Researcher: The target is a DUF4314 domain-containing protein from Planctomycetaceae, with this sequence: MAGKTLTKLTAGTKVRVKDGTPLPEFPDTDCGGWTGEIMEHIGKKSSPRYVLQWDDNTVAQFDEEYIAQCEEKKLFHLMACFEAEELEVAE

The starting binder is a nanobody: QVQLQESGGGLVQAGGSLRLSCKASGILLSDYFTTWYRQAPGKERELVALISSGGRTATVDSVKGRFTISRDNVQNTVYLEMNNLKPEDTAVYYCNARDFFPEYDYWGQGTQVTVSS

Structure prediction before any mutation:
């Protein structure tokens, strides 16, 4: 784990999910290219994770079936948690 | 046992104010994302406001400038201050506390807010 400064993944940083990344809890869904904003850093310092809030463009593509599946799994469809290696800064 | 207890709802005239409280036991809200949701009769539950474990807040556009979410870590309570209330704010308001790794949540039982014209 190296190469990026912590300032690039602070709260408010706009990010994009890297290509080929499965959506957490949905292993058949590739969420590469989905965009959002870092809400908070969580997890262990040796394996930090980031909670991001999806932006409006990303949320607009969610259909009712996806939202219902999130509710069934007790997941919040407006946010998701990723490792730093799964994200890149977006502009 | 984790419990979230909402309070502070009631009947208020349009233009009025209310402050909702969500008091937690069994968890520290400073470790969770806390979200207020509301559900009006015949409508789907919708997010209103959230506060992250670190204190970052967000509100939906329909209540921006009128509602404020805050947290008192000593009282282990999250608040929703609602000002300039409108009849369309009438709903049951629910408190939700969510962790994201692993992801799971807790819900309160709700408090009714009724805004009369």

With residues numbered sequentially along each chain, where is the site?

Modeller: It combines a hydrophobic patch, including target Val51, Phe76 and Met79, with charged neighbours such as target Glu37, Glu40 and Lys74. Every structure and outcome here is computed, and none is confirmed by experiment.

Researcher: After Ser53Arg, how well does the nanobody bind?

Modeller: Far better, by prediction, so this mutant becomes the parent. In CDR2, serine hydrogen-bonds to target Glu40. Arginine makes a salt bridge and a backbone hydrogen bond with that glutamate and lies against it. Charge pairing probably helps, though contacts also shift elsewhere.

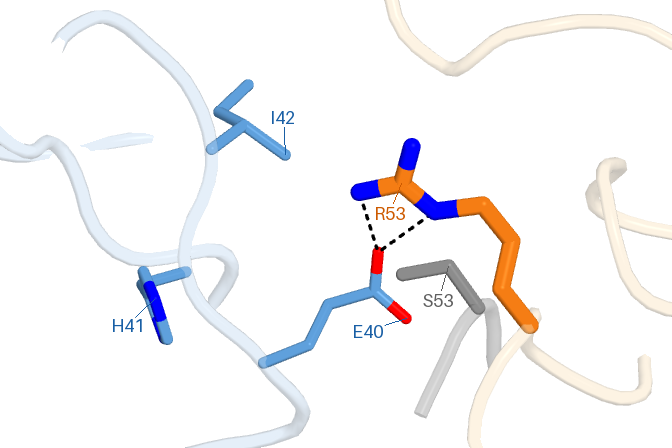
Ser53Arg beside target Glu40, His41 and Ile42, with the old side chain gray, the new orange and target residues blue. Dashes in these pictures mark polar contacts in a single prediction; the description keeps to bonds found in a majority of the models.

Researcher: Does Ser52Thr+Arg53Ser give the target a stronger partner than the parent?

Modeller: No, a far weaker one is predicted. The salt bridge to target Glu40 is removed, and the binder cannot be placed reliably. That loss is a plausible cause, but threonine's share is unresolved.

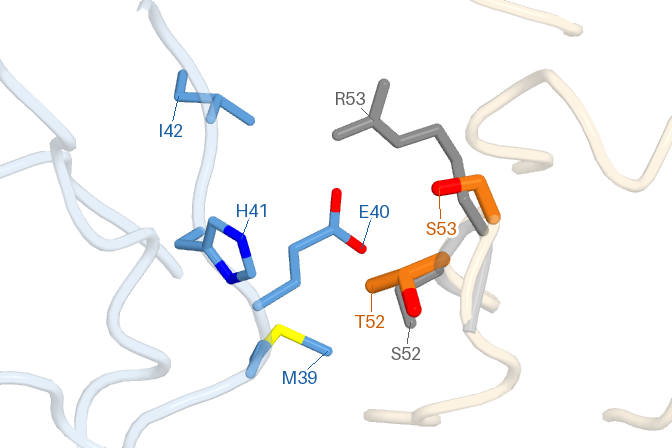
Ser52Thr+Arg53Ser laid onto the parent's pose, near target Met39 and Glu40.

Researcher: Say we introduce Phe100Tyr+Asp105Ile. Gain, loss or no real change?

Modeller: A large predicted loss, with no dependable binding geometry. In the parent's CDR3, Phe100 nestles against target Val51, Phe76, Met79, Ala80 and Cys81, while binder Asp105 forms a salt bridge with target Lys74. Isoleucine cannot keep that bridge, but neither substitution is isolated.

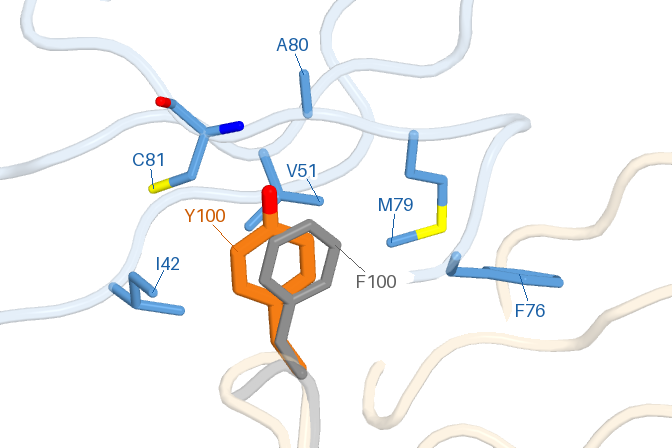
Phe100Tyr among target Val51, Phe76 and Met79.

Researcher: Would Thr57Glu strengthen the grip?

Modeller: No, the modelled grip weakens. This CDR2 threonine only grazes target Met39 and Gln53, and glutamate grazes just the latter. Binder Arg53 loses some contact with target Glu40, but the contacts offer no clear explanation.

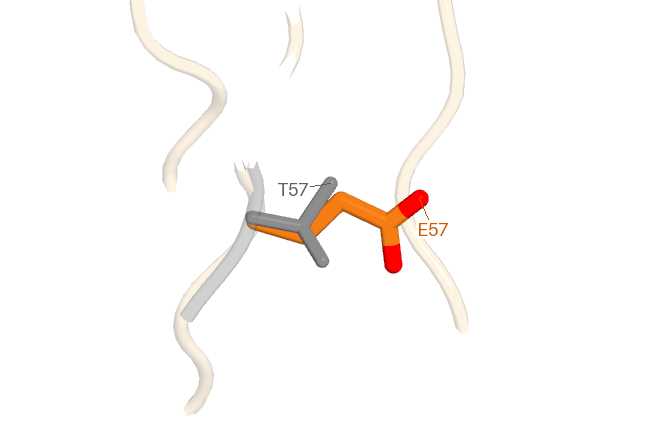
Thr57Glu, with no target residue close enough to draw.

Researcher: Should Pro102Thr be avoided?

Modeller: Yes, predicted binding drops sharply. Proline rests on target Lys74, whereas threonine finds no lasting contact, and binder Phe33, Arg98 and Phe100 lose their packing against target Phe76. Proline's rigid ring may hold CDR3 in shape.

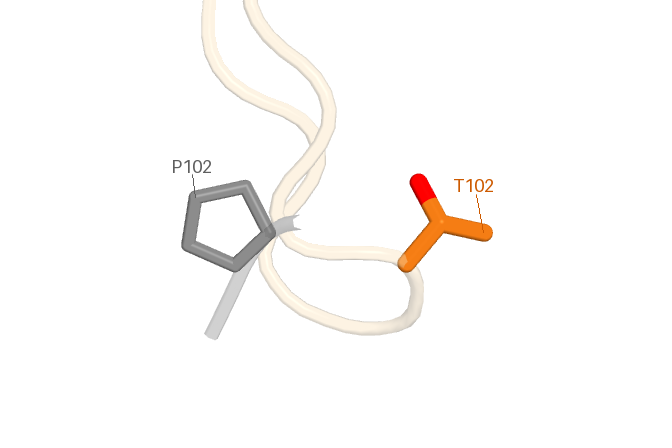
Pro102Thr, with the parent laid onto the new pose and no target residue close enough to draw.

Researcher: How well does the nanobody bind after Arg53Asn?

Modeller: Far less well, in the prediction, and its placement becomes uncertain. Short, neutral asparagine cannot form the salt bridge with target Glu40, suggesting that reach and positive charge matter here.

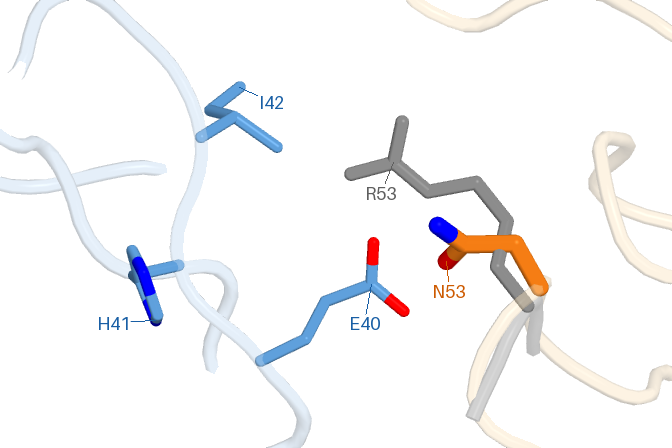
Arg53Asn laid onto the parent's pose, beside target Glu40.

Researcher: Does Leu50Tyr+Phe100Ile make a stronger partner?

Modeller: No, a much weaker one is expected, with no settled orientation. Leu50 in CDR2 and Phe100 in CDR3 both touch target Phe76 and Met79. Tyrosine might crowd that patch, or isoleucine might cover it poorly.

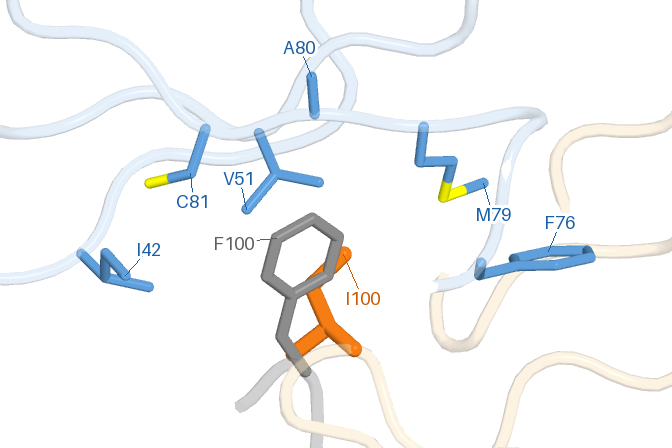
Phe100Ile among target Val51, Phe76 and Met79.

Researcher: Suppose we make Leu50Val+Phe100His. Gain, loss or neither?

Modeller: A large computed loss, leaving no trustworthy complex. Both residues facing target Phe76 and Met79 shrink. Histidine's polarity may suit that hydrophobic surface badly, though this pair cannot establish it.

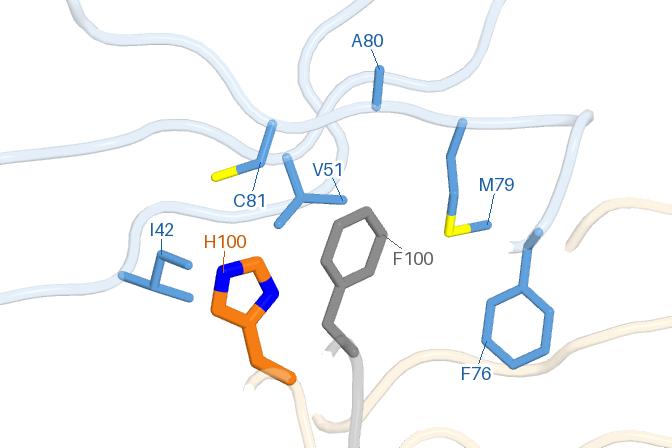
Phe100His among target Val51, Phe76 and Met79.

Researcher: Would Arg56Val tighten the hold?

Modeller: No, the predicted hold weakens greatly, and no reliable arrangement emerges. This CDR2 arginine lies along target Ala11 and Met39 and pairs with target Glu37. Valine lacks the charge and probably the reach.

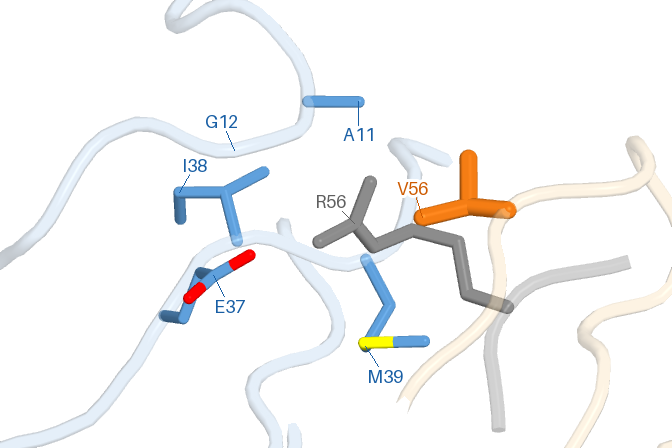
Arg56Val near target Ala11, Glu37 and Met39.

Researcher: Should we avoid Arg56Gly+Arg98Ser?

Modeller: Yes, modelled binding falls steeply and the placement is unresolved. The bridge to target Glu37 goes, as does the CDR3 arginine that hydrogen-bonds to the backbone of target Lys74 and leans on target Phe76. Either loss could matter.

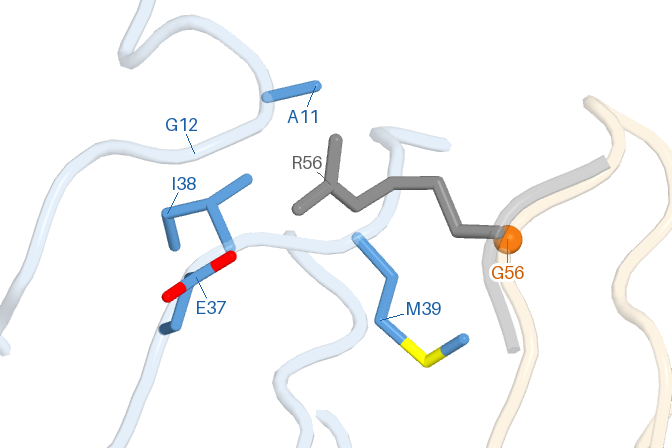
Arg56Gly near target Ala11, Glu37 and Met39.

Researcher: After Phe33Tyr, how well does it bind?

Modeller: Better, by prediction, and this becomes the parent. The CDR1 ring keeps its contacts with target Glu40 and Phe76, reaches target Met79 and gains a hydrogen bond to the glutamate. Tyrosine seems suited to this border between charged and hydrophobic surface, even though binder Arg53 loses some contact with target Glu40.

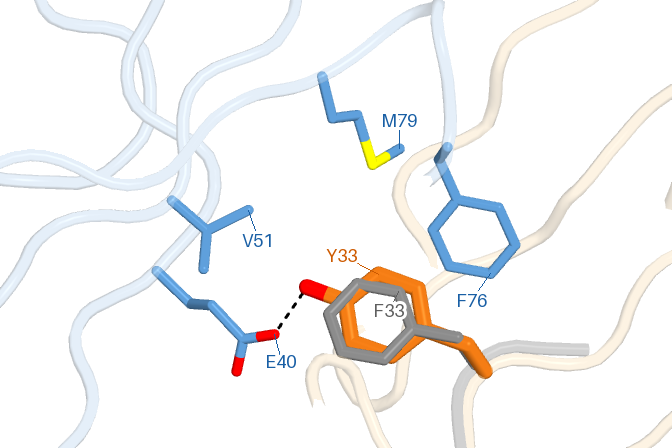
Phe33Tyr beside target Glu40, Phe76 and Met79.

Researcher: Does Tyr33Pro+Thr59Lys give a stronger partner?

Modeller: No, a far weaker one is predicted, with no convincing fit. Proline removes the ring and its hydrogen bond to target Glu40, and may distort CDR1. Binder Thr59 only brushes target Leu78, but lysine there could also contribute.

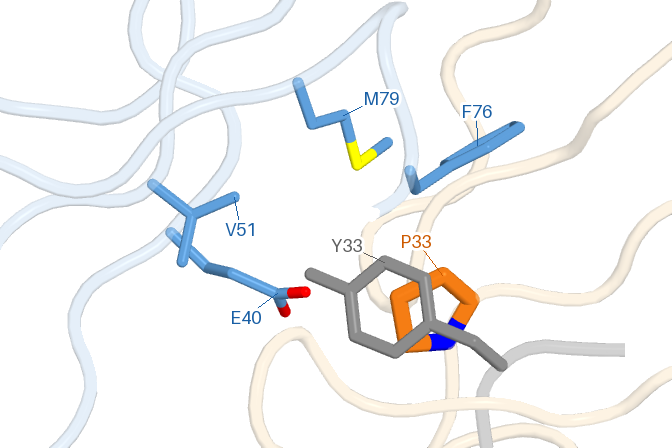
Tyr33Pro beside target Glu40, Phe76 and Met79.

Researcher: Say we introduce Ser52Ala+Phe100Arg. Gain, loss or no real change?

Modeller: A large predicted loss, and the geometry becomes unreliable. Binder Ser52 hardly meets target Met39, so placing arginine's charge on the hydrophobic patch is the likelier cause.

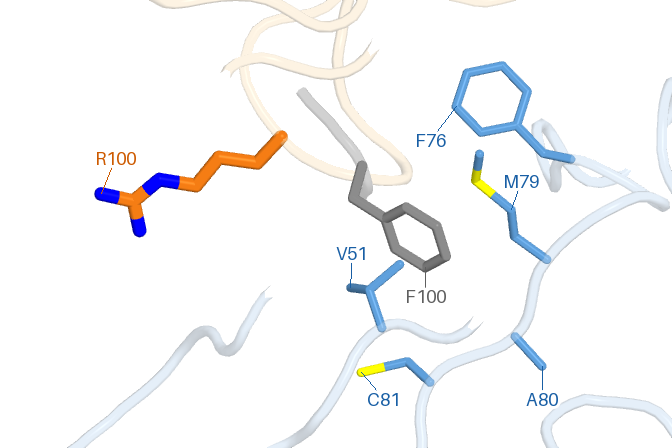
Phe100Arg laid onto the parent's pose, near target Val51, Phe76 and Met79.

Researcher: Would Thr35Val+Phe100Ser strengthen the grip?

Modeller: No, the computed grip is far weaker, with no clear binding mode. Small, polar serine probably cannot replace the ring on the hydrophobic patch. Binder Thr35 only skims target Phe76, and valine's effect cannot be separated.

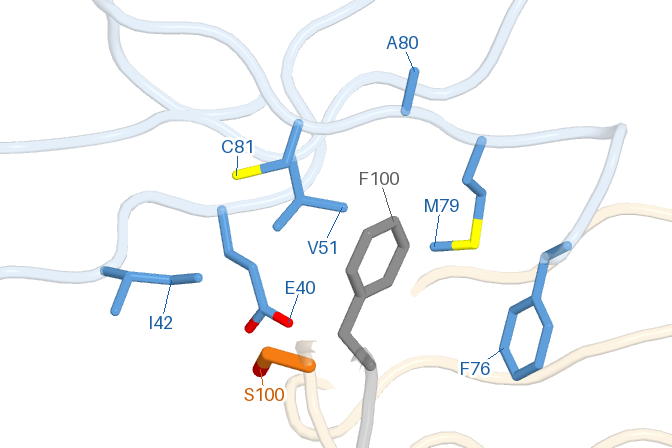
Phe100Ser among target Val51, Phe76 and Met79.

Researcher: Should Arg98Leu be avoided?

Modeller: Yes, predicted binding drops heavily and the binder's position is uncertain. Leucine's side chain cannot hydrogen-bond to the backbone of target Lys74, so offering only hydrophobic bulk beside target Phe76 appears insufficient.

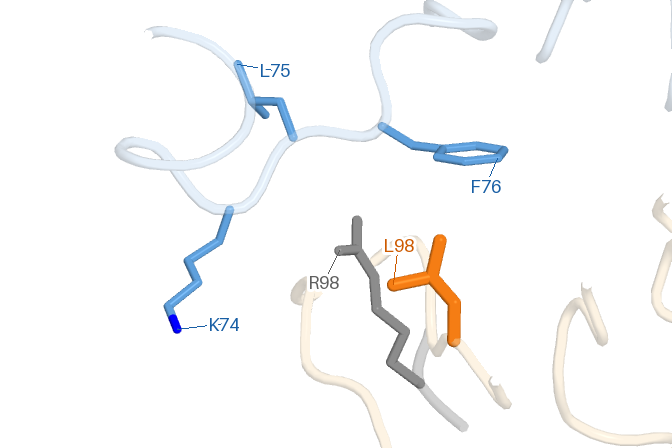
Arg98Leu beside target Lys74, Leu75 and Phe76.

Researcher: How well does it bind after Leu50Val+Phe100Tyr?

Modeller: Better, the prediction says, and both substitutions are carried forward. Valine still touches target Phe76 and Met79, and tyrosine keeps the ring's contacts except target Ala80. Binder Leu47 and Ala58 now meet target Leu78, and binder Thr57 gains a backbone hydrogen bond with target Gln53. The smaller residue may make room for the larger, but neither earns credit alone. Each appears in an earlier losing pair, so a poor pair need not condemn both members.

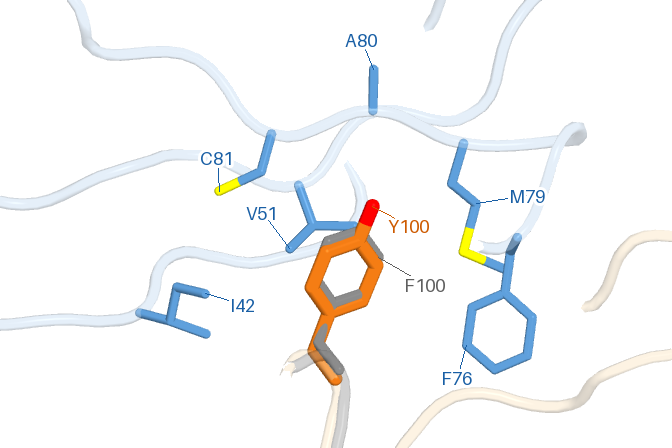
Phe100Tyr among target Val51, Phe76, Met79 and Cys81.

Researcher: Does Ser52Ala alone give a stronger partner?

Modeller: No, a roughly equivalent one is predicted, and the parent stays. Either residue scarcely reaches target Met39. The hydroxyl seems dispensable, which points further to arginine as the problem in Ser52Ala+Phe100Arg.

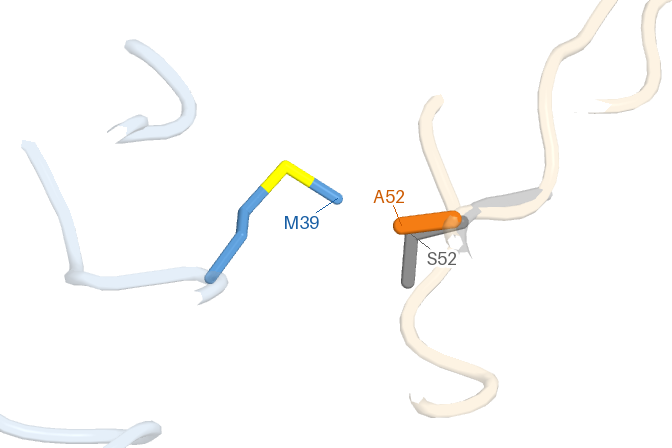
Ser52Ala beside target Met39.

Researcher: Suppose we make Thr35Leu. Gain, loss or neither?

Modeller: A large modelled loss. Leucine presses against target Phe76, which threonine only skims, but binder Leu47 loses that ring and binder Pro102 loses target Lys74. The added bulk may displace more useful contacts.

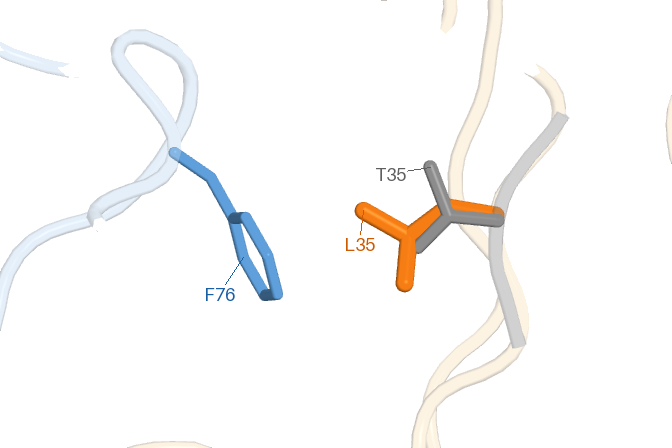
Thr35Leu beside target Phe76.

Researcher: Which design is best overall?

Modeller: The one carrying Phe33Tyr+Leu50Val+Ser53Arg+Phe100Tyr. It is predicted to bind far better than the starting nanobody, with a confidently modelled interface.

Its sequence is: QVQLQESGGGLVQAGGSLRLSCKASGILLSDYYTTWYRQAPGKERELVAVISRGGRTATVDSVKGRFTISRDNVQNTVYLEMNNLKPEDTAVYYCNARDYFPEYDYWGQGTQVTVSS

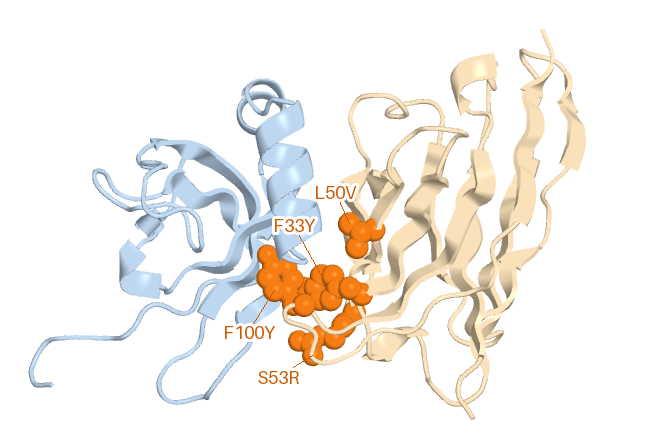
The whole final complex, target pale blue and binder pale orange, with side chains that differ from the start as orange spheres.

Researcher: What does this target want from a binder?

Modeller: The predictions favor hydrophobic coverage of target Val51, Phe76 and Met79, with polar partners around the rim. At binder position 100, that means phenylalanine with Leu50 or, better, tyrosine with Val50, while framework Leu47 also covers target Phe76. Binder Tyr33 links the patch to target Glu40.

Around the rim, they favor arginines at binder positions 53 and 56 to pair with target Glu40 and Glu37, respectively. In CDR3, they favor Arg98 for its hydrogen bond to the target backbone, and Pro102, perhaps for loop shape.

They disfavor shortening those arginines, glutamate at binder position 57 and leucine at 35. Isoleucine, histidine, arginine and serine at binder position 100 also look unfavorable, although that evidence comes entirely from paired substitutions.